# Shaping a nanobody interface against NirD

The starting design is a nanobody that sits against the strands of NirD, the small subunit of a bacterial nitrite reductase, using both its binding loops (the CDRs) and its framework. All structures here are predictions, and every outcome is computed from them rather than measured.

Target sequence: MPDPTSSNLWTVIGEPEEFTSDLGVCIKIEEEQIAVFKLSGDKEWYATQNLCPHDKRMVLSRGLTGDLKGEPKITCPLHKRSFSLNTGKCLTDSETSCLKTYPVKEEDGKLLIQFS

Starting nanobody: QVQLQESGGGLVQPGGSLRLSCAASGFTIEDYLMPWVRQAPGEGREWVSSIRQSRGKTFYADSVKGRFTIARDNVKNTLYLLMDSLKSDDTAVYYCARIYVGPDEDGPPPSSWGQGTQVTVSS

Folding the sequences together gives this model.
Amino acid sequence: MPDPTSSNLWTVIGEPEEFTSDLGVCIKIEEEQIAVFKLSGDKEWYATQNLCPHDKRMVLSRGLTGDLKGEPKITCPLHKRSFSLNTGKCLTDSETSCLKTYPVKEEDGKLLIQFS
Amino acid sequence: QVQLQESGGGLVQPGGSLRLSCAASGFTIEDYLMPWVRQAPGEGREWVSSIRQSRGKTFYADSVKGRFTIARDNVKNTLYLLMDSLKSDDTAVYYCARIYVGPDEDGPPPSSWGQGTQVTVSS
């Protein structure tokens, strides 16, 4: 396979204000549903699969963002599993699968995500 | 059933113009974020332009800004890419797609990329 960094697709998905946490916004493309987060603390953007791997429900976009000792996290609203937004690793137990994460950035008033 | 069909590509001289069409069926294009993406031989896909659902704000890659115009006709349910001042670097297969942006829902929509239309810019 070619170098993924040379062939990765960055796509504009809208403007930053469309993705505030009070809107519960997700992205669906192909077979993926992706939750998008902006953390107030570090002002960085994060994106993960929306499926909670514990509950098997598309709900992470409605979870609570935060941090654990500086590690950005998302807490599932159903059974309170927390996951690193950087790595997708479950922070609340060792048995829950990791989340898939997606690079996301804000550039010139646009929000961009990399799907592959 | 959801389908996207691109057309309007062809061979054109540098400095020339083309209009690409993406005819959509099985869904309403106004409800989706609709990008054009291109792929040159031996390269990865490159985002070209998007038109936002509903309000229709448009976005362009720096490489095409000022030369390309994305548009949609909600009556014909068709997305367009108007390409002016074409360069050899614009040679690629052009694809349209649809992206849902909105509240979380059970299950993803079916994948929807078209089959592409070839644009070749050469003298």

Numbering is sequential along each chain, not by an antibody scheme, and residues belong to the binder unless assigned to the target.

CDR3 lies along a target strand, with Y100 and G102 hydrogen bonding backbone to backbone with target K28 and C26. Beside them, I99 and V101 meet hydrophobic side chains, while D104 and E105 form salt bridges with target R62 and K28. In CDR2, R52 and K57 pair with target E18 and E15. Framework residues V37, R45 and W113 gather around target L9, and W47 covers target T11 and V12.

## D104I

The CDR3 swap D104I is predicted to destabilize the complex. Aspartate rests against target C26 and forms a salt bridge with target R62, whereas isoleucine keeps only the first contact. Neighbouring E105 also loses its backbone hydrogen bond to target Q33. In this pose, a hydrophobic group seems a poor substitute for the charge pair, and the starting design remains the parent sequence.

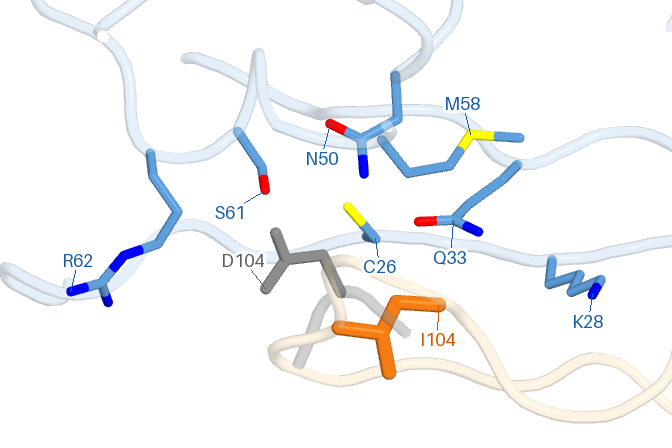
D104I near target C26, Q33 and R62, with the old side chain in gray, the new one in orange and target residues in blue. Each close-up shows one of several predicted models, with close polar atoms joined by dashes; the discussion ignores those that don't recur across predictions.

## F59Y

F59Y, in CDR2, ranks about level with the parent sequence. Phenylalanine lies across target V12, G14, E15 and K110. Tyrosine keeps all but the glycine contact, and R52 loses its packing against target E18. The shared ring probably does most of the work, and the swap is not kept.

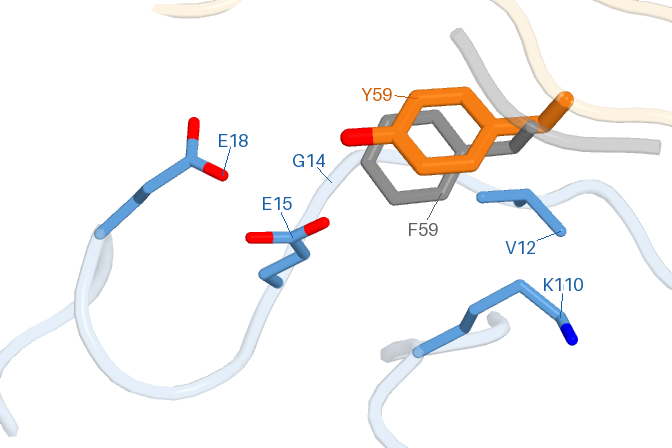
F59Y beside target V12, G14, E15, E18 and K110.

## Y100I

With Y100I in CDR3, the modelled interface deteriorates sharply. Tyrosine both leans on target K28 and pairs with its backbone, but the variant cannot be placed reliably. Although isoleucine has the same backbone groups, its short, branched side chain may support the pairing less well than a ring lying along the lysine.

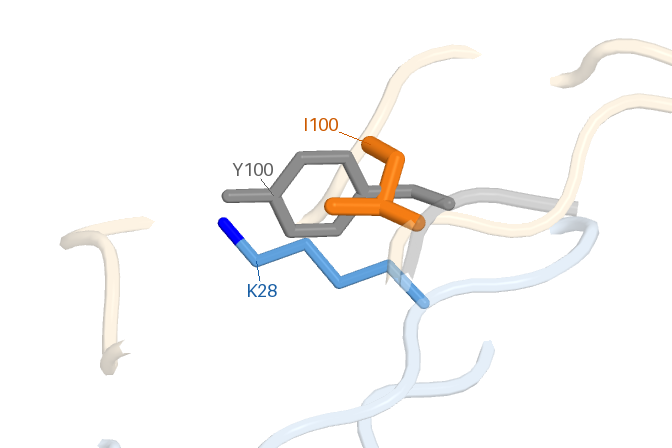
Y100I beside target K28.

## Q53N and G102V

The variant combining Q53N in CDR2 with G102V in CDR3 ranks far lower. In the parent sequence, Q53 only grazes target E18, while G102 bonds to the backbone of target C26. No dependable pose emerges after the swaps. Valine may restrict a backbone shape that glycine adopts easily, though the two swaps cannot be judged separately.

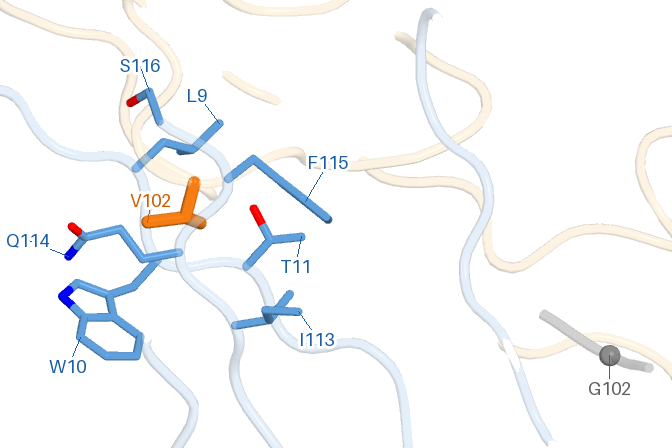
G102V, laid onto the earlier design's pose, with target L9, W10, T11 and F115 among the residues drawn.

## L33S

L33S, in CDR1, leaves predicted binding essentially unchanged. Leucine touches target I13, whereas the small, polar serine finds no lasting partner, and R52 loses its packing against target E18. The leucine contact therefore appears dispensable, but removing it gains nothing, and L33 stays.

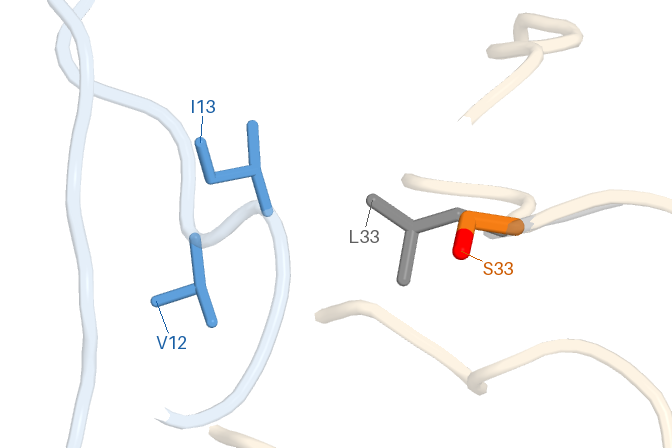
L33S beside target V12 and I13.

## S50V, I99L and V101Y

Together, S50V, I99L and V101Y are predicted to destabilize the complex greatly. Before the swaps, S50 in CDR2 skims target V12, I99 contacts target I29 and F115, and V101 contacts target F19 and I27. The variant has no trustworthy pose. Reshaping two hydrophobic CDR3 side chains at once may spoil their fit, but no single swap can be blamed.

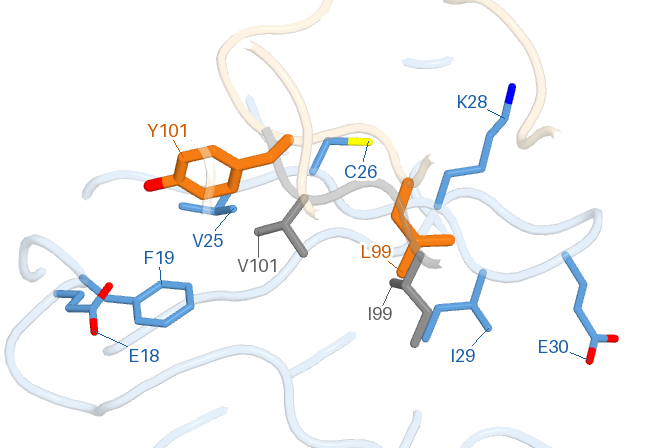
V101Y and I99L near target F19, V25, K28 and I29.

## G102R

The G102R variant is predicted to bind more weakly. Its backbone hydrogen bond with target C26 survives, but arginine adds no contact. Meanwhile, I99 leaves target F115, and D104 loses both its packing and its salt bridge with target R62. A long, positive side chain here may disturb the surrounding loop, and glycine is retained.

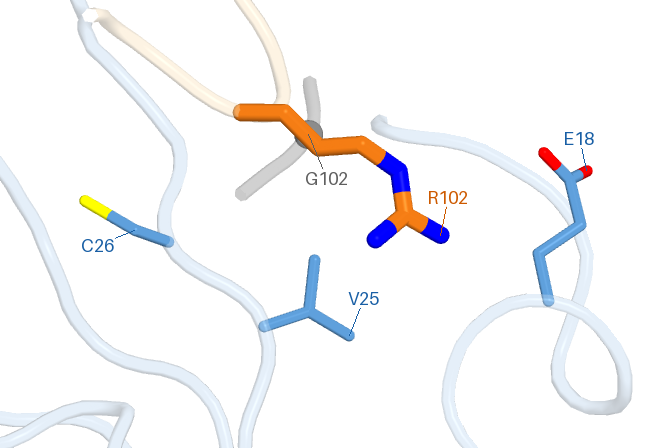
G102R near target E18, V25 and C26.

## D104L

D104L is far inferior by the score. Leucine cannot reproduce the aspartate's salt bridge with target R62, and the binder's placement becomes uncertain. As with isoleucine, losing the charge is a plausible cause, although the contacts do not explain why leucine fares worse.

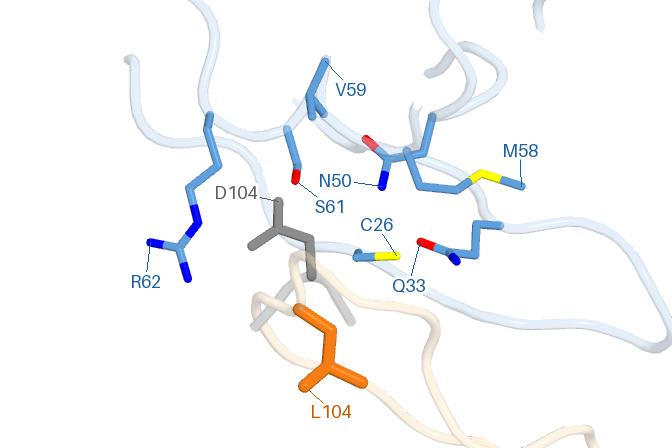
D104L near target C26, N50, M58 and R62.

## L33R and E105D

Pairing L33R with E105D makes the modelled interface deteriorate severely. In the parent sequence, L33 touches target I13, and E105 engages target K28 and Q33; the variant yields no reliable arrangement. Arginine brings charge to a hydrophobic contact, and the shorter aspartate may struggle to reach the lysine. Either or both could matter, and neither is kept.

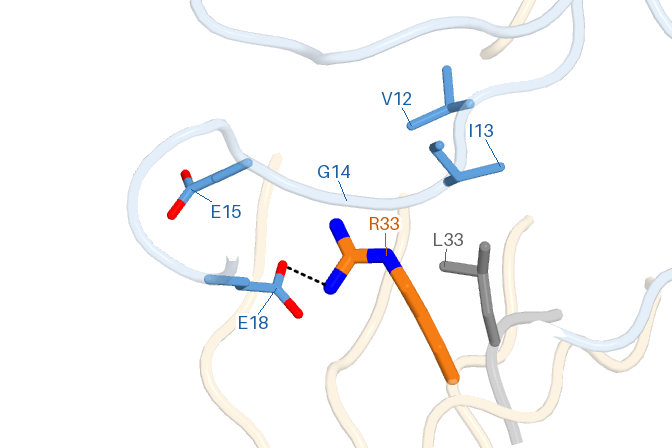
L33R near target V12, I13, E15 and E18.

## V101W

V101W, in CDR3, is predicted to stabilize the complex. Valine contacts target F19 and I27. Tryptophan keeps both, extends to target E18 and V25, and hydrogen bonds to the backbone of target I13. Its broad ring and indole NH appear to suit a largely hydrophobic patch with a backbone acceptor in reach.

Nearby, P103 gains a backbone hydrogen bond to target K28, and D104 gains contacts with target N50 and M58. Packing is lost between R52 and target E18, F59 and target G14, and I99 and target F115. This variant becomes the parent sequence.

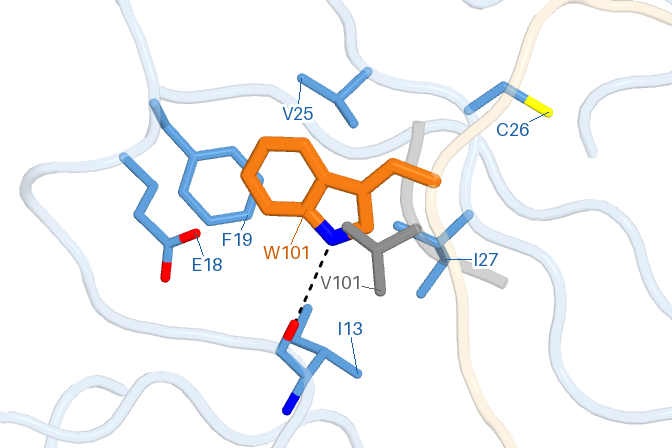
V101W among target I13, E18, F19, V25 and I27.

## D104A

On the new parent sequence, D104A ranks far lower. Here aspartate hydrogen bonds to target N50 and S61, forms a salt bridge with target R62 and touches target M58. Alanine retains only the last contact. Further along CDR3, G107 and P109 lose contacts with target Q33, and S111 with target E31. In this pose, the carboxylate seems to anchor the loop beyond it, and the swap is dropped.

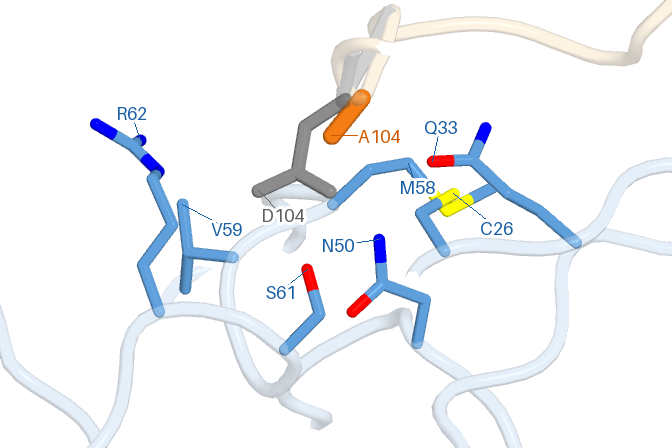
D104A near target Q33, N50, M58, S61 and R62.

## W101F and S112Y

With W101F and S112Y, both in CDR3, the nanobody is predicted to bind much more weakly. Its pose is too uncertain to interpret. Phenylalanine is smaller than tryptophan and cannot donate the hydrogen bond to target I13, while tyrosine adds bulk where S112 has no consistent target partner. Their effects cannot be separated, and the parent sequence stands.

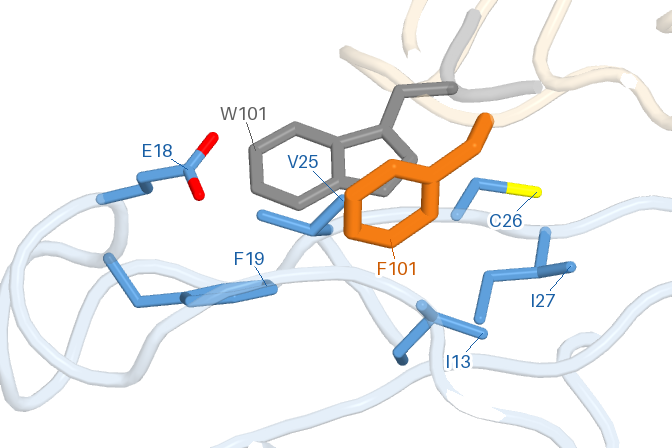
W101F among target I13, E18, F19, V25 and I27.

## W101I, D104A and P109L

The modelled interface improves when W101I, D104A and P109L are made together in CDR3. The pose shifts. I101 gives up the tryptophan's hydrogen bond and nestles against target I13 and F19, while A104 only brushes the surface where aspartate made polar bonds. P109 lay against target K28, E31, E32 and Q33; L109 contacts target K28 and I29 and pairs with the backbone of target E30.

Elsewhere, R45 and S50 gain hydrogen bonds to the backbones of target P4 and V12. P103 and G107 lose their bonds to target K28 and Q33, and S111 leaves target E31.

Unlike proline, leucine has a backbone NH to donate, which may help the loop settle without the aspartate. That would explain why D104A is costly alone yet acceptable here, but P109L is not tested by itself. All three swaps pass into the parent sequence.

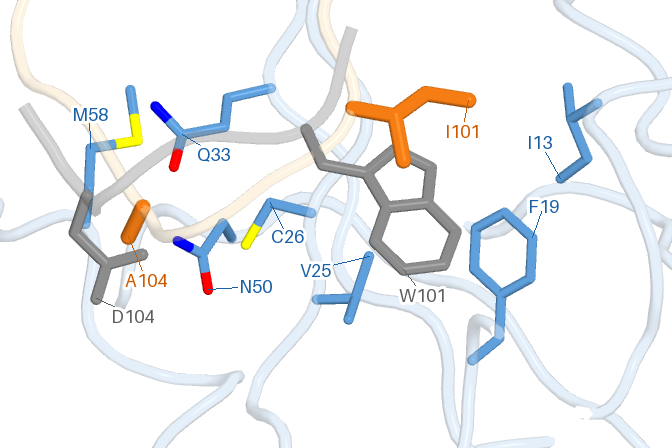
W101I and D104A near target I13, F19, C26, N50 and M58.

## R52S, K57R and F59K

The CDR2 variant with R52S, K57R and F59K is far inferior by the score. It has no credible pose, so only the old contacts offer clues. Serine cannot keep the salt bridge with target E18, arginine changes the shape of the charge facing target E15, and lysine replaces an aromatic ring with a positive group near target K110. Any of these could contribute, and none is carried forward.

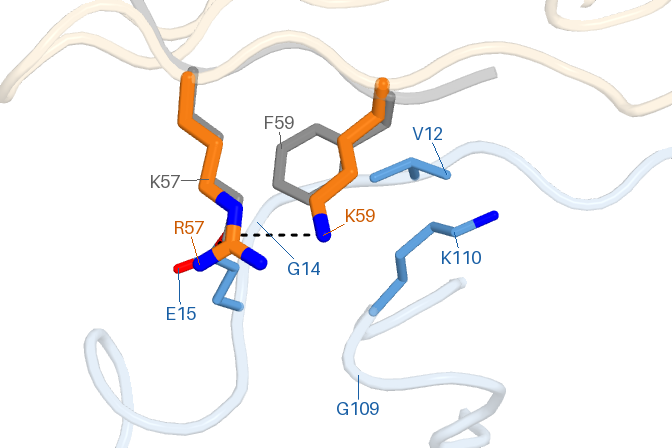
F59K and K57R near target V12, G14, E15 and K110.

## P103N

P103N, in CDR3, is predicted to destabilize the complex strongly. Proline makes only glancing contact with target G24, as asparagine does with target C26 and R62. Further away, S112 loses its packing and hydrogen bond with target E30. The local contacts do not explain so large an effect; perhaps the rigid proline holds the loop in shape. P103 is retained.

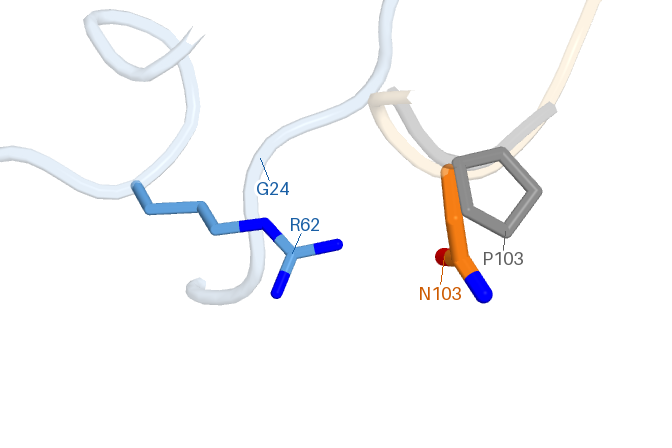
P103N near target G24 and R62.

## I101V and G107L

The variant carrying I101V and G107L in CDR3 is predicted to bind more tightly. Valine keeps the contact with target F19 but gives up target I13, and L107 makes the same backbone hydrogen bond to target K28 as the glycine it replaces. S111 gains a backbone hydrogen bond to target E30, while R45 releases target P4 and D106 loses its bond to target K28.

This exchange does not clearly explain the gain. Leucine may limit the loop's flexibility, though neither swap is isolated. Both are kept.

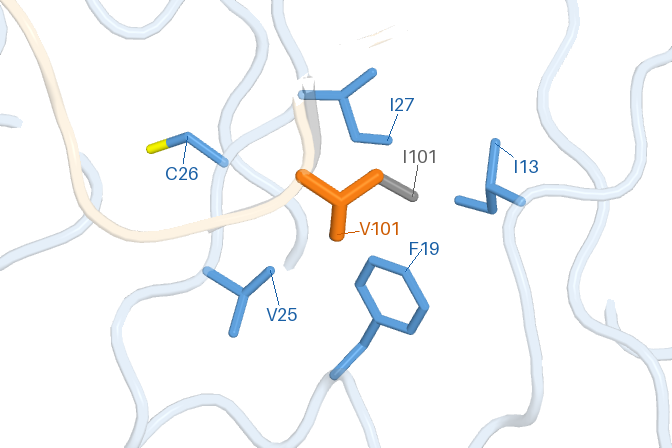
I101V among target I13, F19, V25, C26 and I27.

## The resulting design: D104A, G107L and P109L

The best design of the series is: QVQLQESGGGLVQPGGSLRLSCAASGFTIEDYLMPWVRQAPGEGREWVSSIRQSRGKTFYADSVKGRFTIARDNVKNTLYLLMDSLKSDDTAVYYCARIYVGPAEDLPLPSSWGQGTQVTVSS

It ranks far higher than the start, and its interface is modelled with confidence. Because position 101 has returned to valine, it differs only by D104A, G107L and P109L.

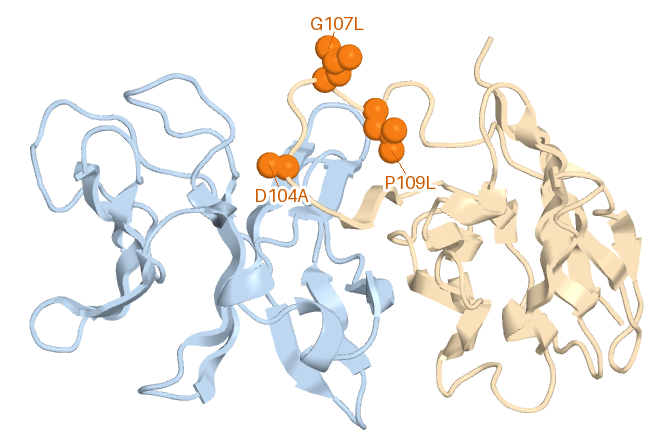
The final complex, with the target in pale blue, the binder in pale orange and side chains that differ from the start as orange spheres.

## What NirD wants from a binder

The predictions favor a CDR3 that engages the target through its backbone: G102 with target C26, Y100 and L107 with target K28, and L109, S111 and S112 with target E30. They prefer tyrosine to isoleucine at 100, glycine to arginine at 102 and proline to asparagine at 103. Hydrophobic side chains at 99, 101 and 109 cover target F19, I29 and F115, with tryptophan, isoleucine or valine serving at 101, depending on the rest of the loop.

Around this core, the favored designs keep positive residues at 52 and 57 facing target E18 and E15, an aromatic ring at 59, glutamate at 105, and framework packing around target L9, T11 and V12. Position 33 tolerates serine.

Position 104 depends on context. The predictions disfavor replacing its aspartate with a nonpolar residue as a lone swap, and accept alanine only alongside other CDR3 swaps that shift the pose. They also caution against changing positions 52, 57 and 59 together, or assuming that a residue with little target contact, such as P103, is free to change.